Q: What is the target, and where does the binder sit?

A: It is a Sel1 repeat family protein from Motilimonas, possibly a single domain of it. The site is mostly helical, with tyrosines and phenylalanines set among acidic and basic side chains. All structures and binding outcomes here are computed, not measured in a lab.

Q: Here is the target sequence: MKYKNISCLLLALSLLLTANVSQASVEEGLNWIQQGERDLALEAMKSQIEAQDPAALFWQARIYMKMGGMQTFQIGHILQRSAELGNPWAMMELVESPYEHCQFFRLPCDDKWHDKAIEKWQQMAENGDGKAMYMLAKHKDSWRKYVPYLAHKTRVEQYIQALEMGANSASEAIFNELYRHQDRHQPEIRQQIVKYLTIAAERGYAPAMVDLYEFTDVIGNDLALEYLQQATELGYARAPFTLYYYLKKKENKNLQDWKTLYKNINLAAALNASDYSTFVDYLDFDEYLSPEEIAQIDQEITEFLTQVKPNRFYDETNLY

And here is the starting minibinder, 63 residues long: MDLRVLLIDGIDLDKEIITKEDIKKAYKKVFGKDIKNESQLKSIVRILVEKGLVEEDQVKHIL

Predicted starting complex, target first:
């Protein structure tokens, strides 16, 4: 009796520890994806991939899509298995689309997966999953094609609900819906966009912080720049790129402008080389900055990167 | 590549149909480079639709 109870407790504790390691492994893999480290992400998830964890399989397939090459021949099987194990994100990847995704990656697409994914996301959203609510807003209701204005309002309302349920990427979806519409010029609509972007930004969602830079007419230049700096401190490369992009347009640049341009484009490239390294030679900085000034700024960037890791803010609602 | 700058600064969102030439012009304006080929153009359009930056109906003729 006594050591039977101890054995049951040790078995139960072992099962709990195994479950916690499984979730931590997927989260560690996502952290490596945020930093652009594909091989480290795969290594971090290796045991969960071998155990056929549906989330690990899904992220493996996403990594292979980005890597290209011979790995792409495995994507169809990996997604099929993840979908069969109940992952609605994998199910939706296997739905036929007009932009030939299925043909390009040689996927075993079948439109039966659409309703299955919706069903699973409904269950998850009923249990408080804001990312599932986001996916429902994006994919539910074929009737939306026939009533575009009503569909627009319904989608915005559903994205607001997803944002309230913690899906921060819904702030950008609200921005996209309202900005694409002709109403985007109205002050009321611009204030509405800022409202929802600010909710996500105040939660630390760097993409929304950067998006707010488009609304200096509402929040003012000082707060917009503070948000870009906060996003930069979070390792989000789009933040320094955004400052570079708009400052580049300034007429009659002074020395400080040229230093700011150089620093921000080289910082963006250091945080995300694949997206931003092609821009570092776009302007002729040697004409405006001395080698000593460049060396000083390069040292500032190096020092910054000892404290801040890249973060691309990918998740199930903003895919890698 | 984050293509949101195309939405804000490059594409005329008031058009019912966005053409291949509209996207090429916007990409050149924003990034200062030409789109290399049809495959890259379709990839850009796919990303724009997936991120919700344009409506599928505005660009389905490209896909």
């Amino acid at each position: 009796m006594k050591y039977k109870n101890i054995s049951c407790l040790l078995l139960a504790l072992s099962l709990l520890l195994t479950a916690n390691v499984s979730q931590a492994s997927v989260e560690e893999g996502l952290n490596w994806i945020q930093q652009g480290e594909r091989d480290l992400a795969l290594e971090a998830m290796k045991s969960q991939i071998e155990a056929q964890d549906p989330a690990a399989l899904f992220w493996q397939a996403r990594i292979y899509m980005k890597m290209g090459g011979m790995q792409t021949f495995q994507i169809g099987h990996i997604l099929q298995r993840s979908a069969e194990l109940g992952n609605p994100w994998a199910m939706m990847e296997l739905v036929e689309s007009p932009y030939e995704h299925c043909q390009f990656f040689r996927l075993p697409c079948d439109d039966k997966w659409h309703d299955k994914a919706i069903e699973k996301w409904q269950q998850m959203a009923e249990n408080g999953d804001g990312k599932a609510m986001y996916m429902l807003a994006k994919h539910k209701d074929s009737w939306r094609k026939y009533v575009p204005y009503l569909a627009h309002k319904t989608r915005v309302e559903q994205y607001i609900q997803a944002l309230e349920m913690g899906a921060n990427s819904a702030s950008e979806a609200i921005f996209n819906e309202l900005y694409r519409h002709q109403d985007r010029h109205q002050p009321e609509i611009r204030q509405q966009i800022v409202k929802y972007l600010t909710i996500a930004a105040e939660r630390g969602y760097a993409p929304a912080m950067v998006d707010l830079y488009e609304f200096t007419d509402v929040i003012g230049n000082d707060l917009a720049l503070e948000y870009l700096q906060q996003a930069t401190e979070l390792g989000y490369a789009r933040a320094p790129f955004t400052l570079y992009y708009y400052l580049k347009k300034k007429e009659n640049k002074n020395l400080q402008d040229w230093k700011t341009l150089y620093k921000n484009i080289n910082l963006a490239a250091a945080l995300n080389a694949s997206d931003y390294s092609t821009f570092v030679d776009y302007l002729d900085f040697d004409e405006y900055l001395s080698p000593e000034e460049i060396a000083q700024i390069d040292q500032e960037i190096t020092e910054f990167l000892t404290q801040v890791k890249p973060n691309r803010f990918y998740d199930e609602t903003n895919l890698y | 590549m984050d293509l949101r700058v195309l939405l804000i600064d490059g594409i005329d969102l008031d058009k019912e149909i966005i053409t291949k030439e509209d996207i090429k012009k916007a990409y050149k304006k924003v990034f200062g480079k030409d789109i290399k080929n049809e495959s890259q153009l379709k990839s850009i359009v796919r990303i724009l639709v997936e991120k919700g930056l344009v409506e599928e109906d505005q660009v389905k003729h490209i896909l």

How do they meet?

A: The binder's first helix lies along target residues F175, Y179, E214 and Y245. Its second helix reaches the target's Y245 and F279, and its third lies near the target's Y99 and K138. Each design is compared with the current lead, the best so far, which is initially this starting sequence.

Q: What does D to Y at position 14 do?

A: Predicted binding is weaker, so the change is dropped. In a binder loop, D14 forms a salt bridge with target R184. Tyrosine lacks the charge for that pairing, a plausible cause, though the new model is too uncertain to show its contacts.

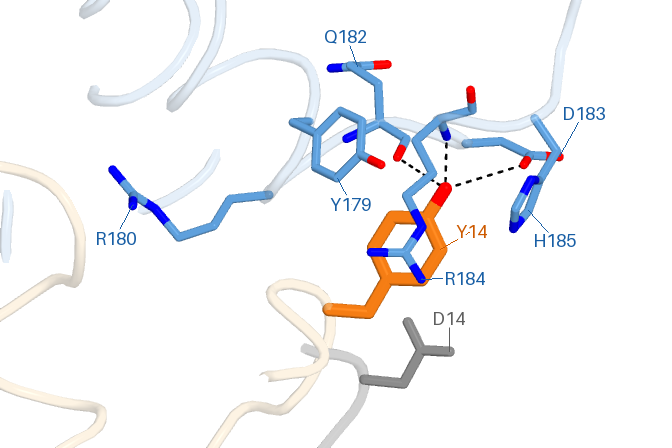
D to Y at binder position 14 near target R184, with the old side chain gray, the new one orange and target residues blue. Each close-up shows one of several predicted models, with close polar atoms joined by dashes; only those that persist from model to model count as bonds in the text.

Q: And K to L at position 33?

A: This design ranks higher and becomes the current lead. The loop lysine's hydrogen bond to target T278 gives way to a leucine resting against target F279. Binder F31 also gains contact with target F241, and binder R4 with target R238. A nonpolar side chain seems to suit this aromatic patch.

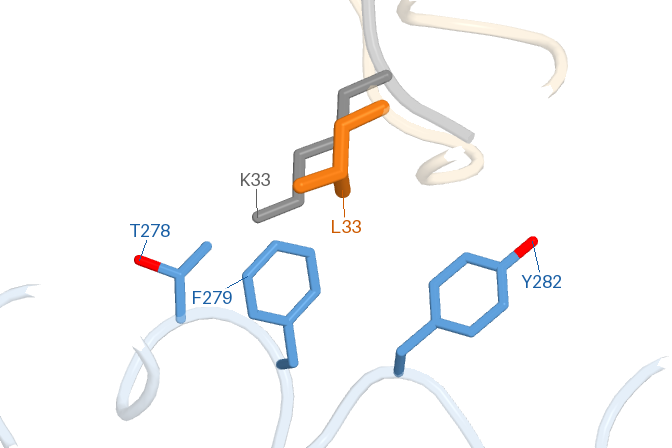
K to L at binder position 33, with target T278, F279 and Y282.

Q: What about I to S at position 47?

A: Predicted binding is essentially unchanged, and I47 stays. This third-helix isoleucine only grazes target K66, and serine makes no lasting contact with the target, so there appears to be little interface to lose.

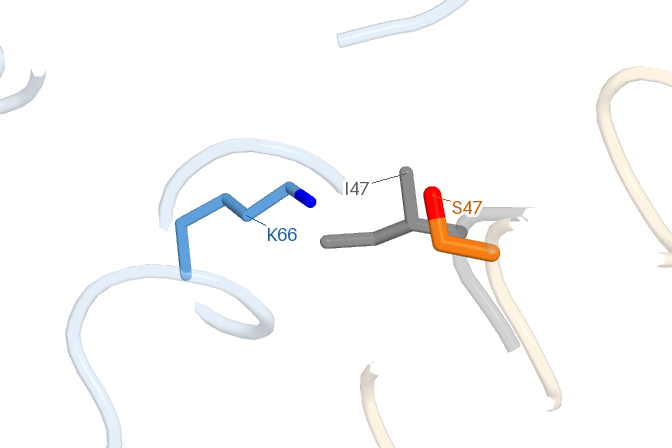
I to S at binder position 47, with target K66.

Q: How does D to L at position 9 fare?

A: It ranks far lower than the current lead. From the first helix, D9 lies against target Y245, hydrogen bonds to it and forms a salt bridge with target K249. Leucine can supply neither polar interaction, which may explain the drop, but its placement cannot be predicted reliably.

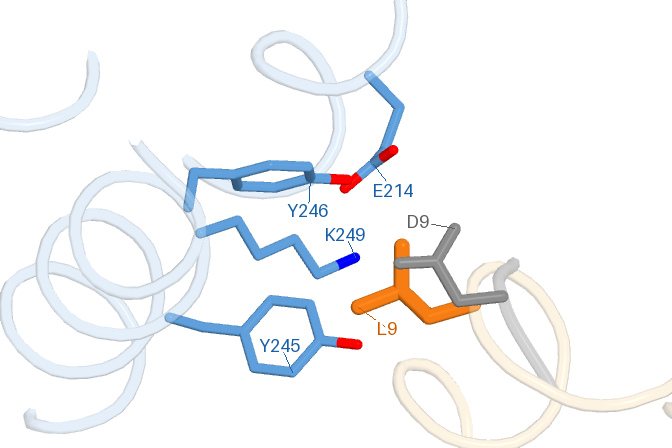
D to L at binder position 9, with target Y245 and K249.

Q: And D to P at position 9?

A: Predicted binding is again greatly reduced, so D9 remains. The model settles on no trustworthy arrangement. Like leucine, proline cannot reproduce the polar bonds to target Y245 and K249, and with no backbone NH it may also disturb the helix.

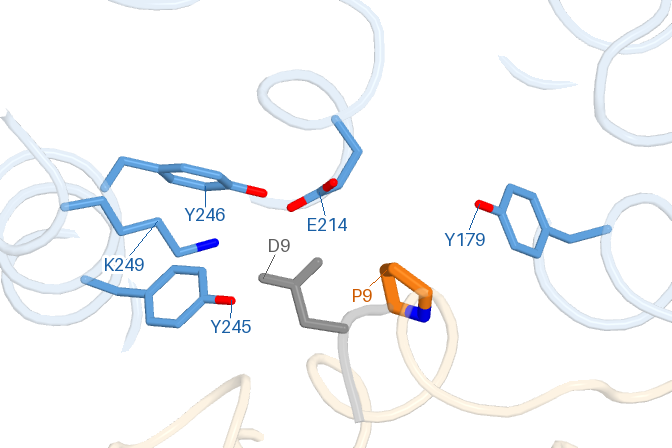
D to P at binder position 9, with target Y245, Y246 and K249.

Q: What happens with L to I at position 63?

A: The design ranks about level, and the lead keeps leucine. At the binder's C-terminus, both side chains touch target Y99. Isoleucine also reaches target P98, but that brings no evident benefit.

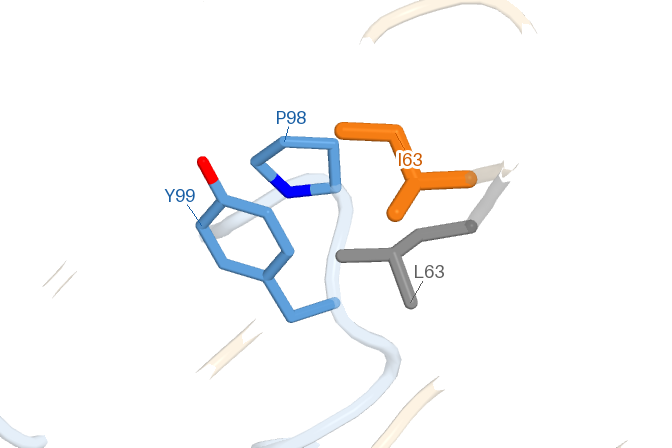
L to I at binder position 63, with target P98 and Y99.

Q: What does I to Y at position 8 give?

A: The predicted effect is negative, and the change is set aside. In the first helix, I8 nestles against target F175, Y179 and E214. Tyrosine keeps F175 and E214 and adds a hydrogen bond to target D211, but loses Y179. The new bond apparently does not make up for the altered nonpolar fit.

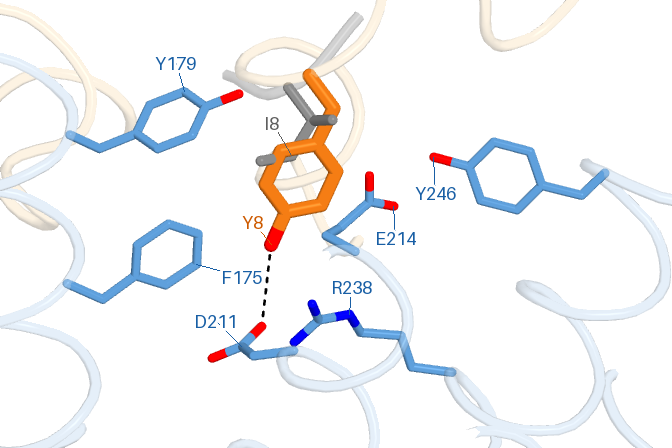
I to Y at binder position 8, with target F175, Y179, D211 and E214.

Q: How about V to D at position 49?

A: Predicted binding stays much the same, so valine is retained. On the third helix, either residue leans on target Y99. Aspartate adds a hydrogen bond to it, while binder R4 loses close contact with target R238. The cost of drawing a charged group away from water may offset the added bond.

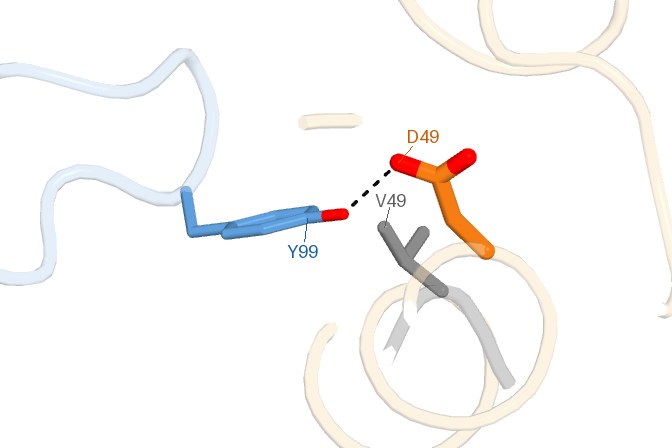
V to D at binder position 49, with target Y99.

Q: And L to F at position 53?

A: This design is expected to be a much stronger binder, and it becomes the current lead, carrying L33 with it. The loop leucine only brushes target N176 and R180, whereas phenylalanine settles against N176. Elsewhere, binder L33 gains contact with target T278 and binder I8 loses target F175. The broad ring may fill space that leucine leaves open, though the contacts only partly explain so large a gain.

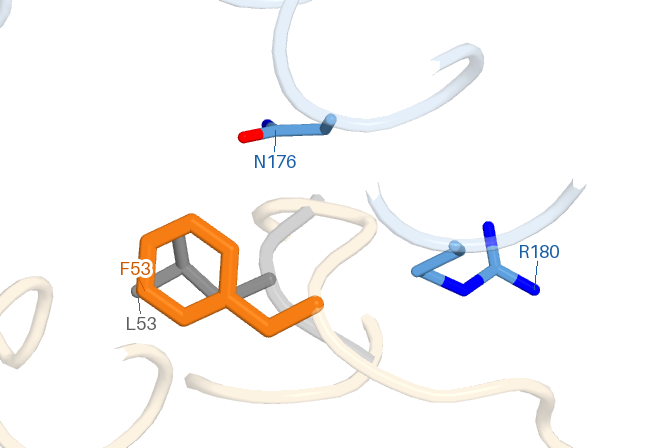
L to F at binder position 53, with target N176 and R180.

Q: What comes of I to E at position 8?

A: Predicted binding is much weaker, and I8 stays. In the current lead, isoleucine sits against target Y179 and E214. Glutamate trades the nonpolar contact with Y179 for a hydrogen bond and puts a negative charge beside E214. Repulsion and poorer packing probably both contribute.

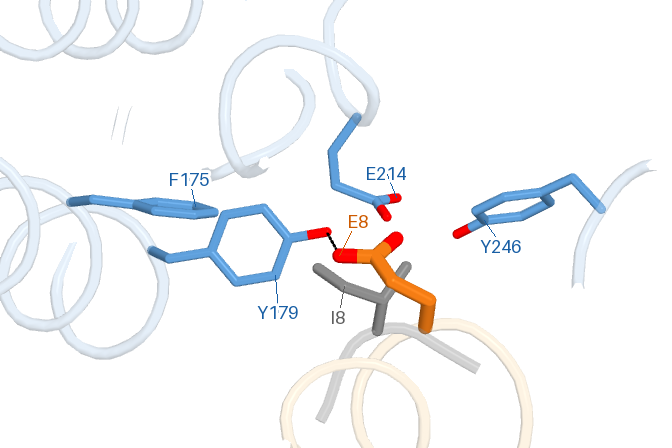
I to E at binder position 8, with target Y179 and E214.

Q: What about R to N at position 4?

A: It ranks far lower and is not kept. From the first helix, R4 forms salt bridges with target E172 and D211, hydrogen bonds to target N176 and lies against target F175 and R238, despite sharing the latter's charge. Asparagine offers only a hydrogen bond to D211. Being short and neutral, it presumably cannot span these acidic residues.

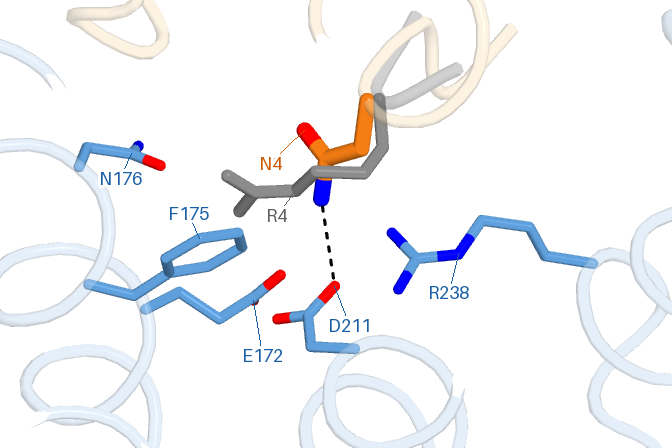
R to N at binder position 4, with target E172, F175, N176 and D211.

Q: How does V to K at position 5 turn out?

A: Predicted binding is improved, and K5 joins L33 and F53 in the current lead. Valine, in the first helix, touches only target Y245. Lysine keeps that contact, forms a salt bridge with target E214, and lies against target T242 with a hydrogen bond. These gains seem to outweigh the nearby positive charge of target R238. Neighbouring contacts shift too, with binder D2 now meeting target F241.

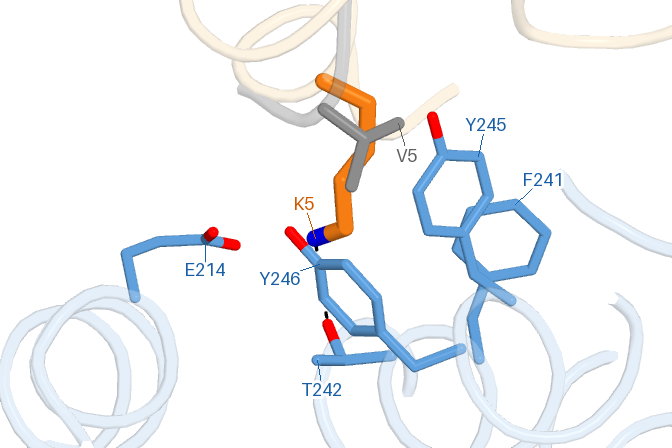
V to K at binder position 5, with target E214, T242 and Y245.

Q: And K to R at position 5?

A: The design ranks lower, so lysine stays. Arginine preserves the salt bridge to target E214 and the contact with Y245, but bonds to target Y246 in place of T242. Binder D2 and F31 both lose target F241, and binder V30 loses target Y245. Positive charge alone looks insufficient, and the bulkier tip may loosen the surrounding fit.

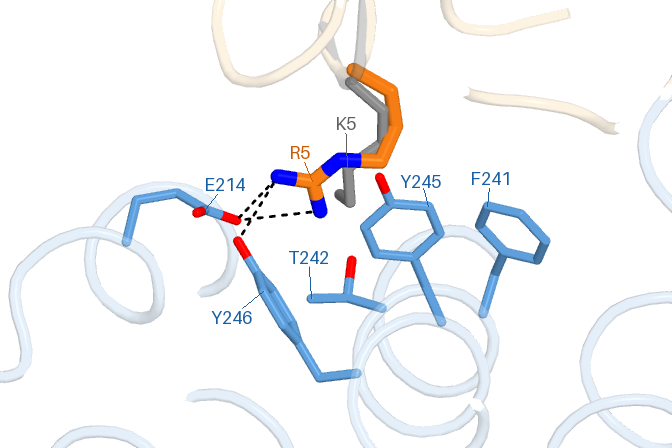
K to R at binder position 5, with target E214, T242 and Y246.

Q: What does R to Y at position 4 do?

A: The predicted effect is strongly negative, and R4 is retained. Tyrosine finds no stable partner, so this position's salt bridges to target E172 and D211 disappear. Binder K5 pairs with D211 instead, giving up its bonds to target E214 and T242. Binder L6 gains contact with target F241 and Y245, but this apparently cannot replace the long, charged arginine.

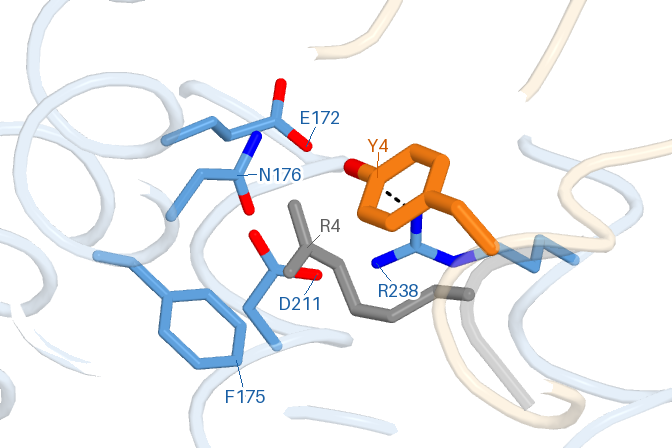
R to Y at binder position 4, with target E172, F175 and D211.

Q: What about K to Y at position 5?

A: This design is expected to be a weaker binder than the current lead, which keeps K5. Tyrosine still hydrogen bonds to target T242 and lies against target Y245, now with F241 as well. However, the salt bridge to target E214 is gone, and binder D2 loses F241. Of the residues tried here, only lysine engages both E214 and T242, which may be its advantage.

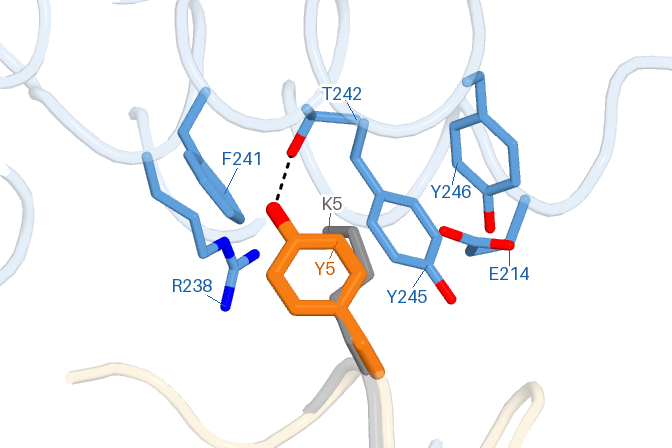
K to Y at binder position 5, with target E214, F241, T242 and Y245.

Q: How does E to D at position 55 compare?

A: The predicted effect is roughly neutral, and E55 stays. This loop glutamate forms a salt bridge with target R180 and a hydrogen bond with target H181, while the shorter aspartate scarcely reaches R180. Binder R46 gains a hydrogen bond to the backbone of target Y99. That may compensate, or the lost bonds may simply contribute little.

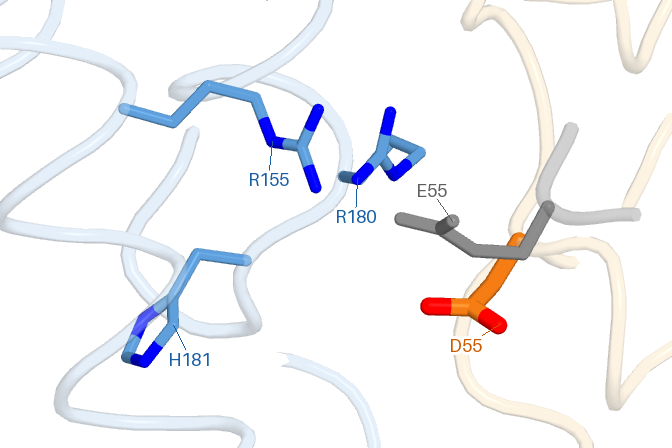
E to D at binder position 55, with target R155, R180 and H181.

Q: And I to K at position 8?

A: Predicted binding is sharply reduced, so the lead keeps I8. Lysine stays against target E214 and forms a salt bridge with it, yet loses target Y179. Tyrosine, glutamate and lysine all give up isoleucine's nonpolar contact with that ring, suggesting it matters more than an added polar bond.

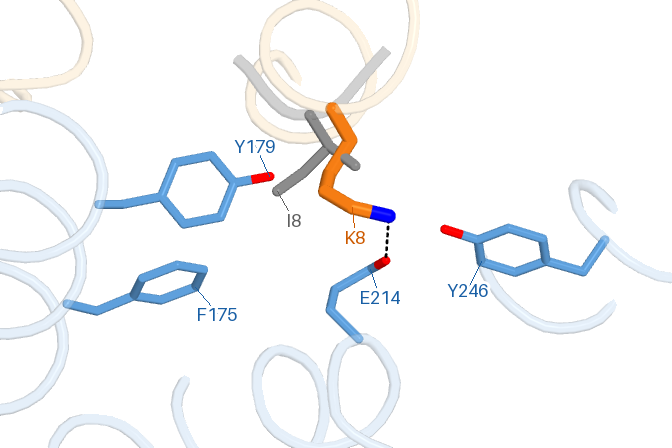
I to K at binder position 8, with target Y179 and E214.

Q: Which design ranks highest overall?

A: The one combining V to K at position 5, K to L at position 33 and L to F at position 53. Its predicted binding is much stronger than that of the start, and its interface is modelled with confidence.

Its sequence is: MDLRKLLIDGIDLDKEIITKEDIKKAYKKVFGLDIKNESQLKSIVRILVEKGFVEEDQVKHIL

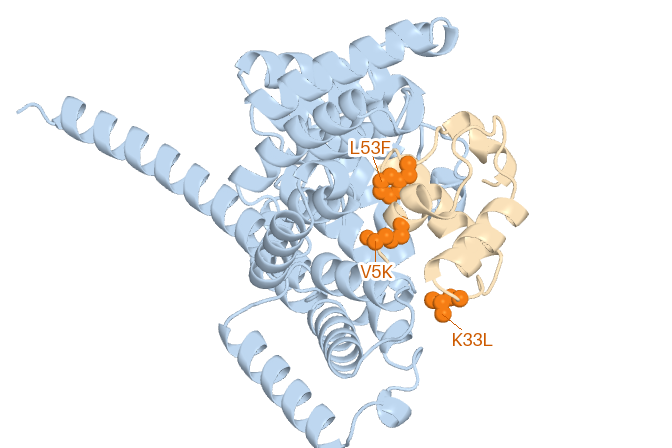
The whole final complex, with the target pale blue, the binder pale orange and side chains that differ from the start as orange spheres.

Q: So what does this target want from a binder?

A: The predictions favor an interface carried by the binder's first helix. Arginine at position 4 spans target E172 and D211, and lysine at 5 reaches target E214 and T242. A compact, nonpolar isoleucine at 8 fits against target Y179, while aspartate at 9 engages target Y245 and K249.

In the binder's loops, they favor aspartate at 14 opposite target R184, leucine at 33 against target F279 and, especially, phenylalanine at 53 against target N176. The changes tried at binder positions 47, 49, 55 and 63 make little difference.

The predictions argue against removing the charges at binder positions 4, 9 and 14, putting a charged residue or tyrosine at 8, or exchanging the lysine at 5 for arginine or tyrosine. A new hydrogen bond or salt bridge is not expected to help when it displaces the packing around the first helix.